# Side-chain swaps in a minibinder against Cas2

The target was the CRISPR-associated endoribonuclease Cas2 from the Bacteroidota/Chlorobiota group.

Target sequence: MIVWVLYDIENDRARTKVSKFCQQAGLSRVQYSVFLGTIDAHRRDTLALQVEEVIDADKDKVYILPMSKDEVREAVCLGQALDEKLVTDQVQSLFF

Starting binder sequence: SIYKIRRQIFTLAINFLSAARKADGTESLEDLEKLLKAGKIALSLLEIFMKVMGYEQEPSYQKLANDLKDRIAKVERLVREAQ

The two are predicted to dock like this:
């Protein structure tokens, strides 16, 4: 399956360990604290357990988000649903 | 491309969650209002994405959306306290 992994981890050492777990699971970094790749259900469950062992469950957030392989049809629908140039410009200005 | 759009939504969401976690009331009203706006945009985009993709019942997406709502509520309190 294709997954996105996102995380917000306060402790630097824990964050480095989670990044390493994602790389060892075969995922690629696509942004700071964002990974993407293909993993099977066994590797995904192993990754989740490894993450749980090193994070602070009360403060830290980790998300393993599944993604559909049929992206062409979904890209058209998503582009139509997100047709607000003003919203996109506002997002860019907030991060620039 | 679709990967860019998905990456932008998720990056906005996680950056907001991180900034909202770190926020403690020492920020200016202007900065808190910008942060609140970013959080509301992130949640709106995520909810549209979830509806279009059919992920509304996926627990991992629900968790992300709920955590966004919680951090938005925190920042709303900080904005009120800064006024």
């Amino acid at each position: 399956m294709i997954v996105w992994v996102l995380y917000d981890i306060e402790n630097d050492r824990a964050r480095t360990k989670v990044s390493k777990f994602c790389q060892q699971a075969g995922l690629s970094r696509v942004q700071y604290s964002v990974f993407l790749g293909t993993i099977d259900a066994h590797r995904r469950d192993t990754l989740a357990l490894q993450v749980e062992e090193v994070i602070d469950a009360d403060k830290d957030k980790v998300y393993i988000l599944p993604m559909s392989k049929d992206e062409v049809r979904e890209a058209v629908c998503l582009g139509q649903a997100l047709d607000e140039k003003l919203v996109t410009d506002q997002v860019q200005s907030l991060f620039f | 491309s679709i990967y860019k759009i998905r990456r932008q939504i998720f990056t906005l969401a996680i950056n907001f969650l991180s900034a909202a976690r770190k926020a403690d009331g020492t920020e200016s009203l202007e900065d808190l209002e910008k942060l609140l706006k970013a959080g509301k945009i992130a949640l709106s985009l995520l909810e549209i994405f979830m509806k279009v993709m059919g992920y509304e019942q996926e627990p991992s997406y629900q968790k992300l959306a709920n955590d966004l709502k919680d951090r938005i509520a925190k920042v709303e309190r900080l904005v009120r306290e800064a006024q």

All structures and effects described here were computed, and none was confirmed by experiment.

1. The first candidate carried Asp67Val in binder helix 3, where the aspartate formed a salt bridge with target Lys61 and a hydrogen bond with target Tyr63. The predicted effect was strongly negative, and the starting design remained the incumbent. The variant could not be placed reliably on the target. Valine can make neither polar interaction, which suggests that they helped anchor this helix.

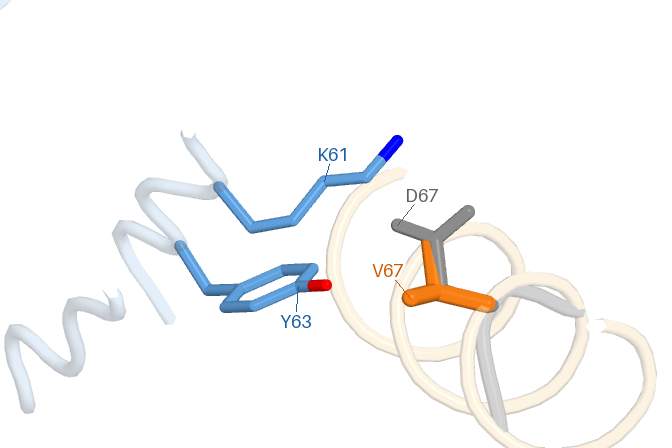
Asp67Val overlaid on the earlier design's pose beside target Lys61 and Tyr63, with the old side chain gray, the new one orange and target residues blue. Each close-up shows one of several predicted models, with close polar atoms joined by dashes; the text follows the consensus of the predictions, so the two can differ.

2. Val52Leu lengthened a helix 2 side chain that rested against target Cys77 and Leu78. The swap was predicted to be neutral and was not kept. Leucine retained only the Leu78 contact, and helix 1 lost contacts with target Val91 and Phe95. The extra carbon apparently offered no advantage.

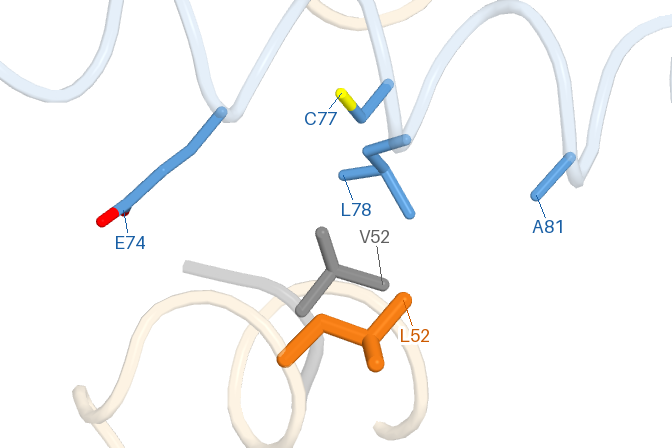
Val52Leu with target Glu74, Cys77, Leu78 and Ala81.

3. Ser18Glu/Leu64Met replaced a helix 1 serine hydrogen-bonded to target Asp8 and a helix 3 leucine touching target Tyr63. The predicted effect was negative, so the incumbent stayed. Methionine additionally reached target Leu6, while glutamate lost the hydrogen bond and put its negative charge beside Asp8. Losing that bond, compounded by repulsion, was a plausible cause, although the swaps were not tested separately.

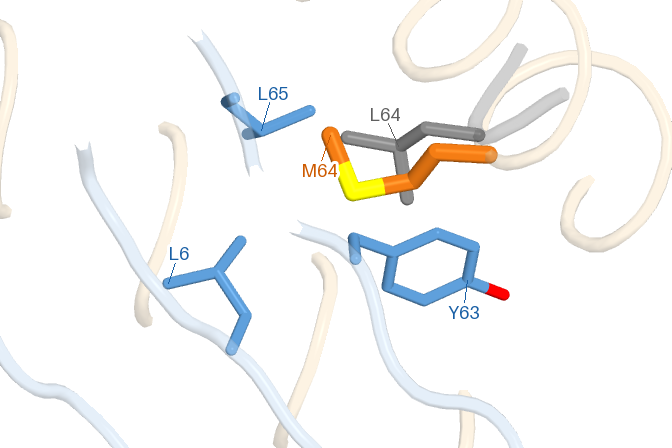
Leu64Met with target Leu6, Tyr63 and Leu65.

4. Ser18Asp/Ser60Thr altered the same partner of target Asp8, along with a helix 3 serine that hydrogen-bonded to the backbone of target Ile64. The pair was predicted to be strongly deleterious and was dropped. No dependable binding arrangement emerged. An aspartate facing Asp8 would probably trade a hydrogen bond for repulsion, but the branched threonine may also have contributed.

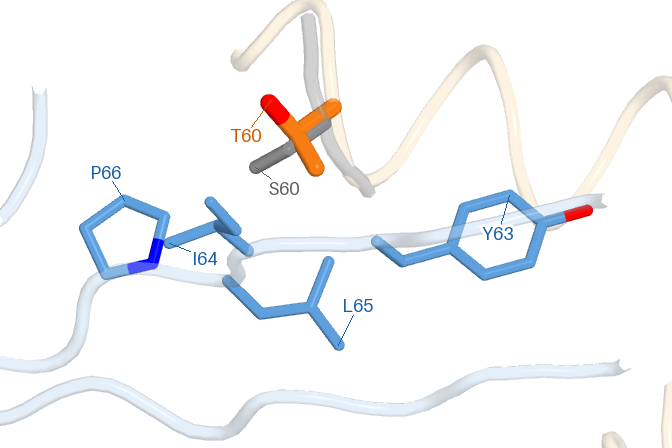
Ser60Thr with target Tyr63, Ile64, Leu65 and Pro66.

5. Arg7Glu/Ser60Ala reversed a helix 1 charge lying against target Trp4, Val30 and Gln31, and removed the hydroxyl bonded to target Ile64. The predicted effect was positive, and this candidate became the incumbent. Glutamate kept the arginine's neighbors and added a hydrogen bond to Gln31, while alanine settled against target Leu65. Either relief from the bulky arginine or the new contacts could have helped.

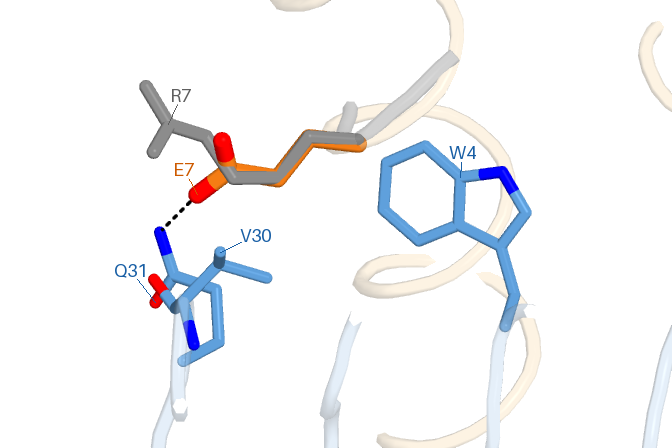
Arg7Glu with target Trp4, Val30 and Gln31.

6. Leu17Tyr put an aromatic ring in helix 1 where leucine touched target Tyr63. The prediction was neutral, and leucine was retained. Tyrosine lay against target Asp8 and Lys61 instead, while binder Asp67 stopped packing against that lysine. The exchanged contacts seemingly balanced out.

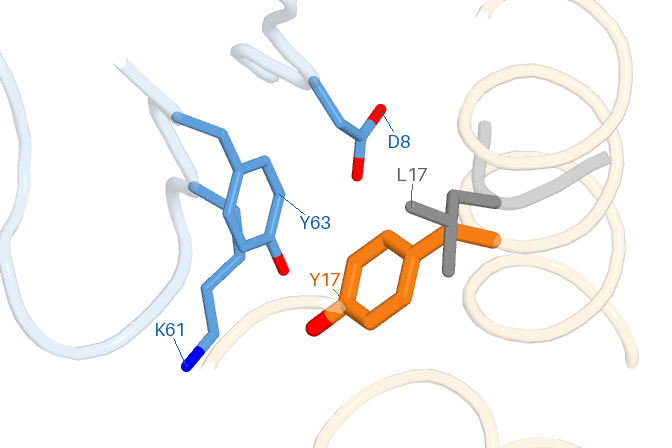
Leu17Tyr with target Asp8, Lys61 and Tyr63.

7. Glu30Lys/Glu58Met changed a helix 2 glutamate with no lasting target contact and a loop glutamate that grazed target Pro66. Predicted to be beneficial, both swaps were carried forward. Methionine packed against Pro66, the lysine found no steady partner, and binder Arg6 gained contact with target Leu78. Nonpolar cover for the proline ring was the more obvious explanation, though an indirect charge effect could not be excluded.

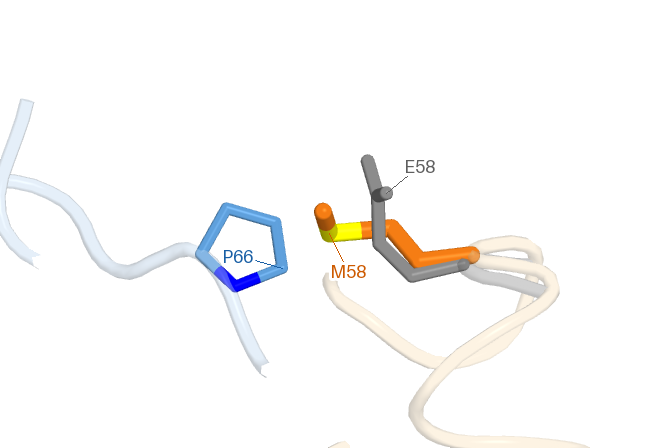
Glu58Met with target Pro66.

8. Leu45Phe/Ala60Ser enlarged a helix 2 residue touching target Leu82 and Val87, and restored serine where alanine now only skimmed target Tyr63 through Pro66. The predicted effect was neutral, leaving the incumbent in place. Phenylalanine kept the same partners, so the patch apparently tolerated a ring. Serine did not recover its earlier backbone hydrogen bond.

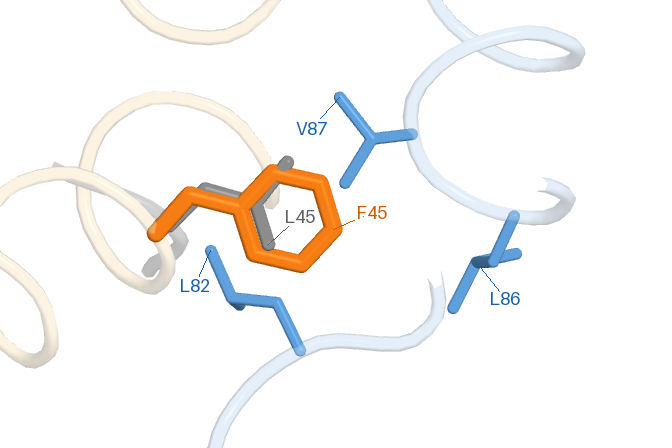
Leu45Phe with target Leu82, Leu86 and Val87.

9. Leu12Phe/Phe16Tyr involved two helix 1 residues near target Phe95, the leucine packed against it and the phenylalanine only brushing it. This candidate was predicted to be neutral and was set aside. The new Phe12 also reached target Val91, Tyr16 stayed peripheral, and binder Arg21 lost its packing against target Asp8. More aromatic bulk near the target's C-terminus seemed to add little.

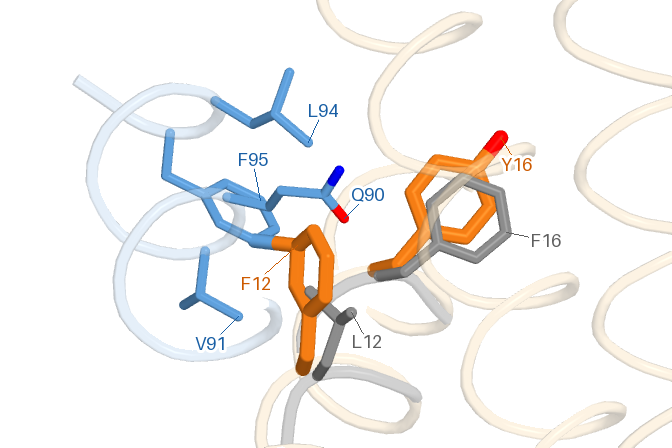
Leu12Phe/Phe16Tyr with target Gln90, Val91, Leu94 and Phe95.

10. Ile5Val/Lys37Glu shortened a helix 1 residue resting on target Glu84 and reversed a helix 2 charge in slight contact with target Gln90. The predicted effect was negative, and neither swap was kept. Valine touched target Leu78 instead, binder Arg6 lost that same leucine, and the glutamate had no stable target contact. Altered helix 1 packing or added negative charge near an acidic stretch of the target might have been responsible.

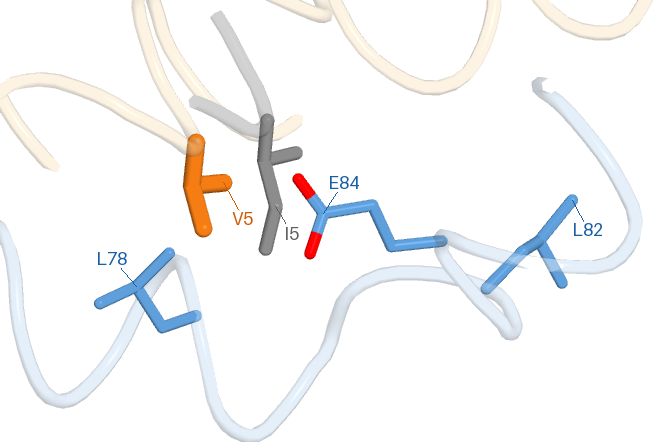
Ile5Val with target Leu78, Leu82 and Glu84.

11. Ser18Tyr/Val52Tyr replaced the serine bonded to target Asp8 and the valine that touched target Cys77 and Leu78 and made a backbone hydrogen bond to target Arg73. The prediction was strongly deleterious, and the incumbent stood. Binder Tyr18 met Asp8 without a hydrogen bond, Tyr52 exchanged the valine's partners for target Ala81, and binder Arg21 no longer packed against Asp8. Either ring may have been too large to preserve the local fit.

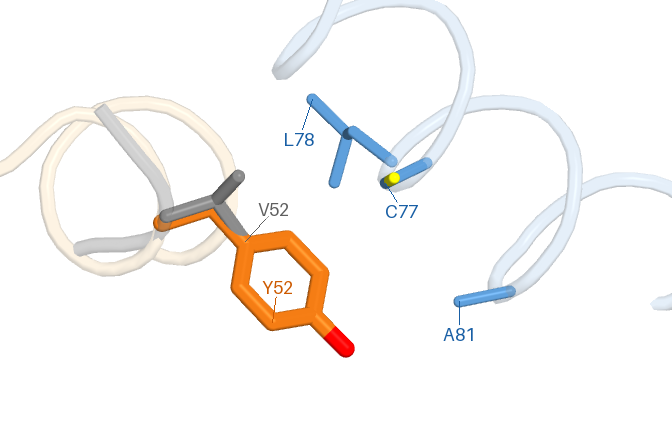
Val52Tyr with target Cys77, Leu78 and Ala81.

12. Ile41Glu/Ile48Glu introduced charges into helix 2, where the first isoleucine touched target Gln90 and the second touched target Ala81 and Leu82. The predicted effect was neutral, and the pair was not adopted. Neither glutamate held a target contact, but binder Arg6 gained a salt bridge with target Glu71. That gain may have compensated, or the isoleucines may have contributed little.

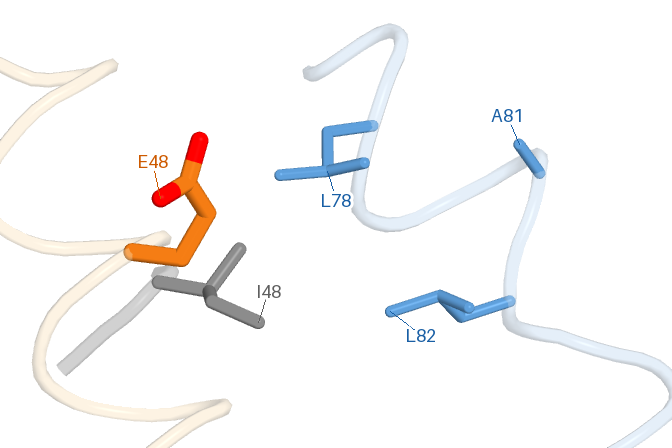
Ile48Glu with target Leu78, Ala81 and Leu82.

13. Arg6Ala cut back a helix 1 arginine that lay against target Met67 and Leu78 and formed a salt bridge with target Glu74. The swap was predicted to be beneficial and joined the incumbent. Alanine packed against target Trp4, binder Ile2 gained target Met67 and Cys77, and binder Lys37 reached target Leu94, although some contacts elsewhere lapsed. The small side chain probably allowed a closer fit that outweighed the salt bridge.

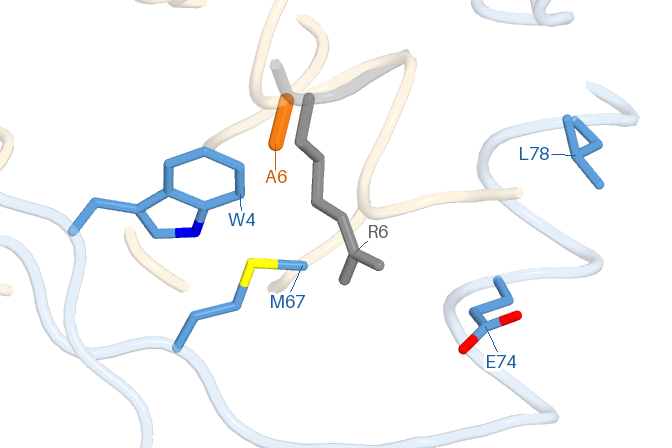
Arg6Ala with target Trp4, Met67, Glu74 and Leu78.

14. Phe10Val/Leu45Ser shrank a helix 1 residue spanning target Trp4, Leu6 and Leu65, and a helix 2 residue touching target Val87. With a neutral predicted effect, the incumbent was unchanged. Valine kept Trp4 and Leu6, serine only grazed Val87, and binder Tyr55 lost a hydrogen bond to target Ser68. The remaining hydrophobic contact was apparently sufficient.

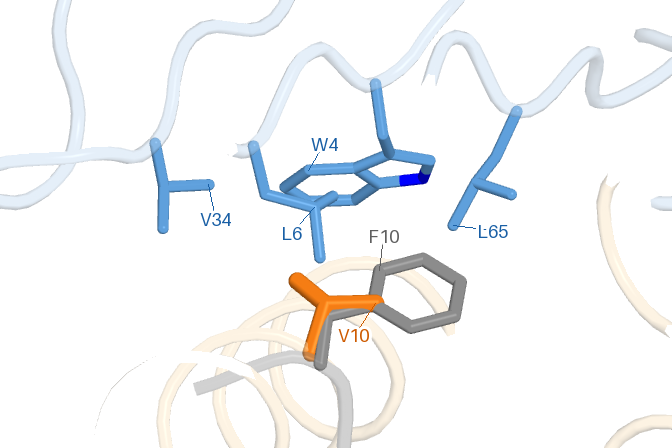
Phe10Val with target Trp4, Leu6, Val34 and Leu65.

15. Glu7His/Tyr61Val changed the glutamate bonded to target Gln31 and a helix 3 tyrosine that covered target Leu65 and Pro66 and hydrogen-bonded to the proline's backbone. The predicted effect was strongly negative, and both swaps were discarded. Histidine bonded to the backbone of target Val30 instead, valine scarcely reached Leu65, and binder Ile2 lost target Met67, Glu74 and Cys77. Removing the tyrosine's ring and hydroxyl was a likely cause, but it was not isolated.

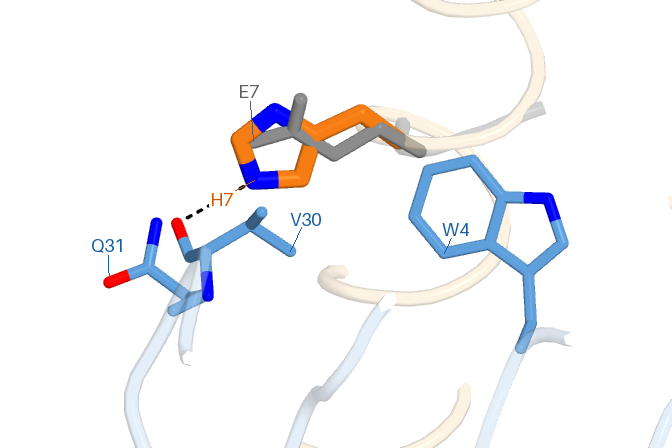
Glu7His with target Trp4, Val30 and Gln31.

16. Tyr3Leu/Glu7Ala trimmed a helix 1 tyrosine lying against target Ile2, Trp4 and Met67, together with the glutamate contacting target Trp4, Val30 and Gln31. The candidate was predicted to be neutral and was not kept. Leucine touched the tyrosine's partners only lightly, and alanine retained just Trp4. The Gln31 hydrogen bond therefore seemed dispensable. Binder Ile2 lost the same contacts as in candidate 15 while gaining target Val72, suggesting that those losses alone did not explain that earlier result.

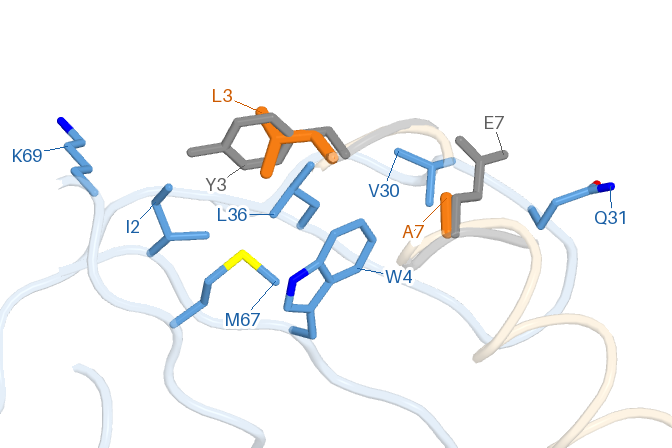
Tyr3Leu/Glu7Ala with target Ile2, Trp4, Val30, Gln31 and Met67 among the surrounding residues.

The best design overall was candidate 13, which carried Arg6Ala/Arg7Glu/Glu30Lys/Glu58Met/Ser60Ala. Relative to the start, the predicted effect was strongly positive, and the interface was modelled with confidence.

Final binder sequence: SIYKIAEQIFTLAINFLSAARKADGTESLKDLEKLLKAGKIALSLLEIFMKVMGYEQMPAYQKLANDLKDRIAKVERLVREAQ

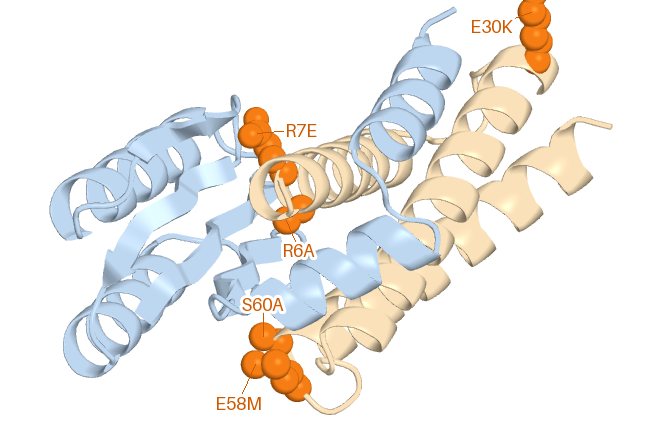
The final complex, with the target pale blue, the binder pale orange and side chains that differ from the start as orange spheres.

The predictions favored a binder that covered the target's strands with nonpolar side chains and met nearby charges with complementary partners. Binder Ala6, Phe10 and Ile14 covered the surface formed by target Trp4, Leu6, Tyr63 and Leu65, while binder Met58 and Tyr61 lay against target Pro66. Binder Asp67 engaged target Lys61 and Tyr63, and binder Ser18, Arg21 and Arg71 surrounded target Asp8.

Single swaps gave the clearest preferences, for a small residue at binder position 6 and aspartate over valine at 67. Paired swaps pointed less firmly to a small hydrogen-bond donor at 18, tyrosine at 61, a nonpolar residue at 58, and glutamate or alanine at 7. Position 10 tolerated a smaller hydrophobic residue, and positions 12, 41, 45 and 48, facing the target's C-terminal helices, were permissive. The predictions disfavored candidates with acidic residues at 18, tyrosines at both 18 and 52, or Ile5Val/Lys37Glu, as well as those that gave up Asp67 or Tyr61.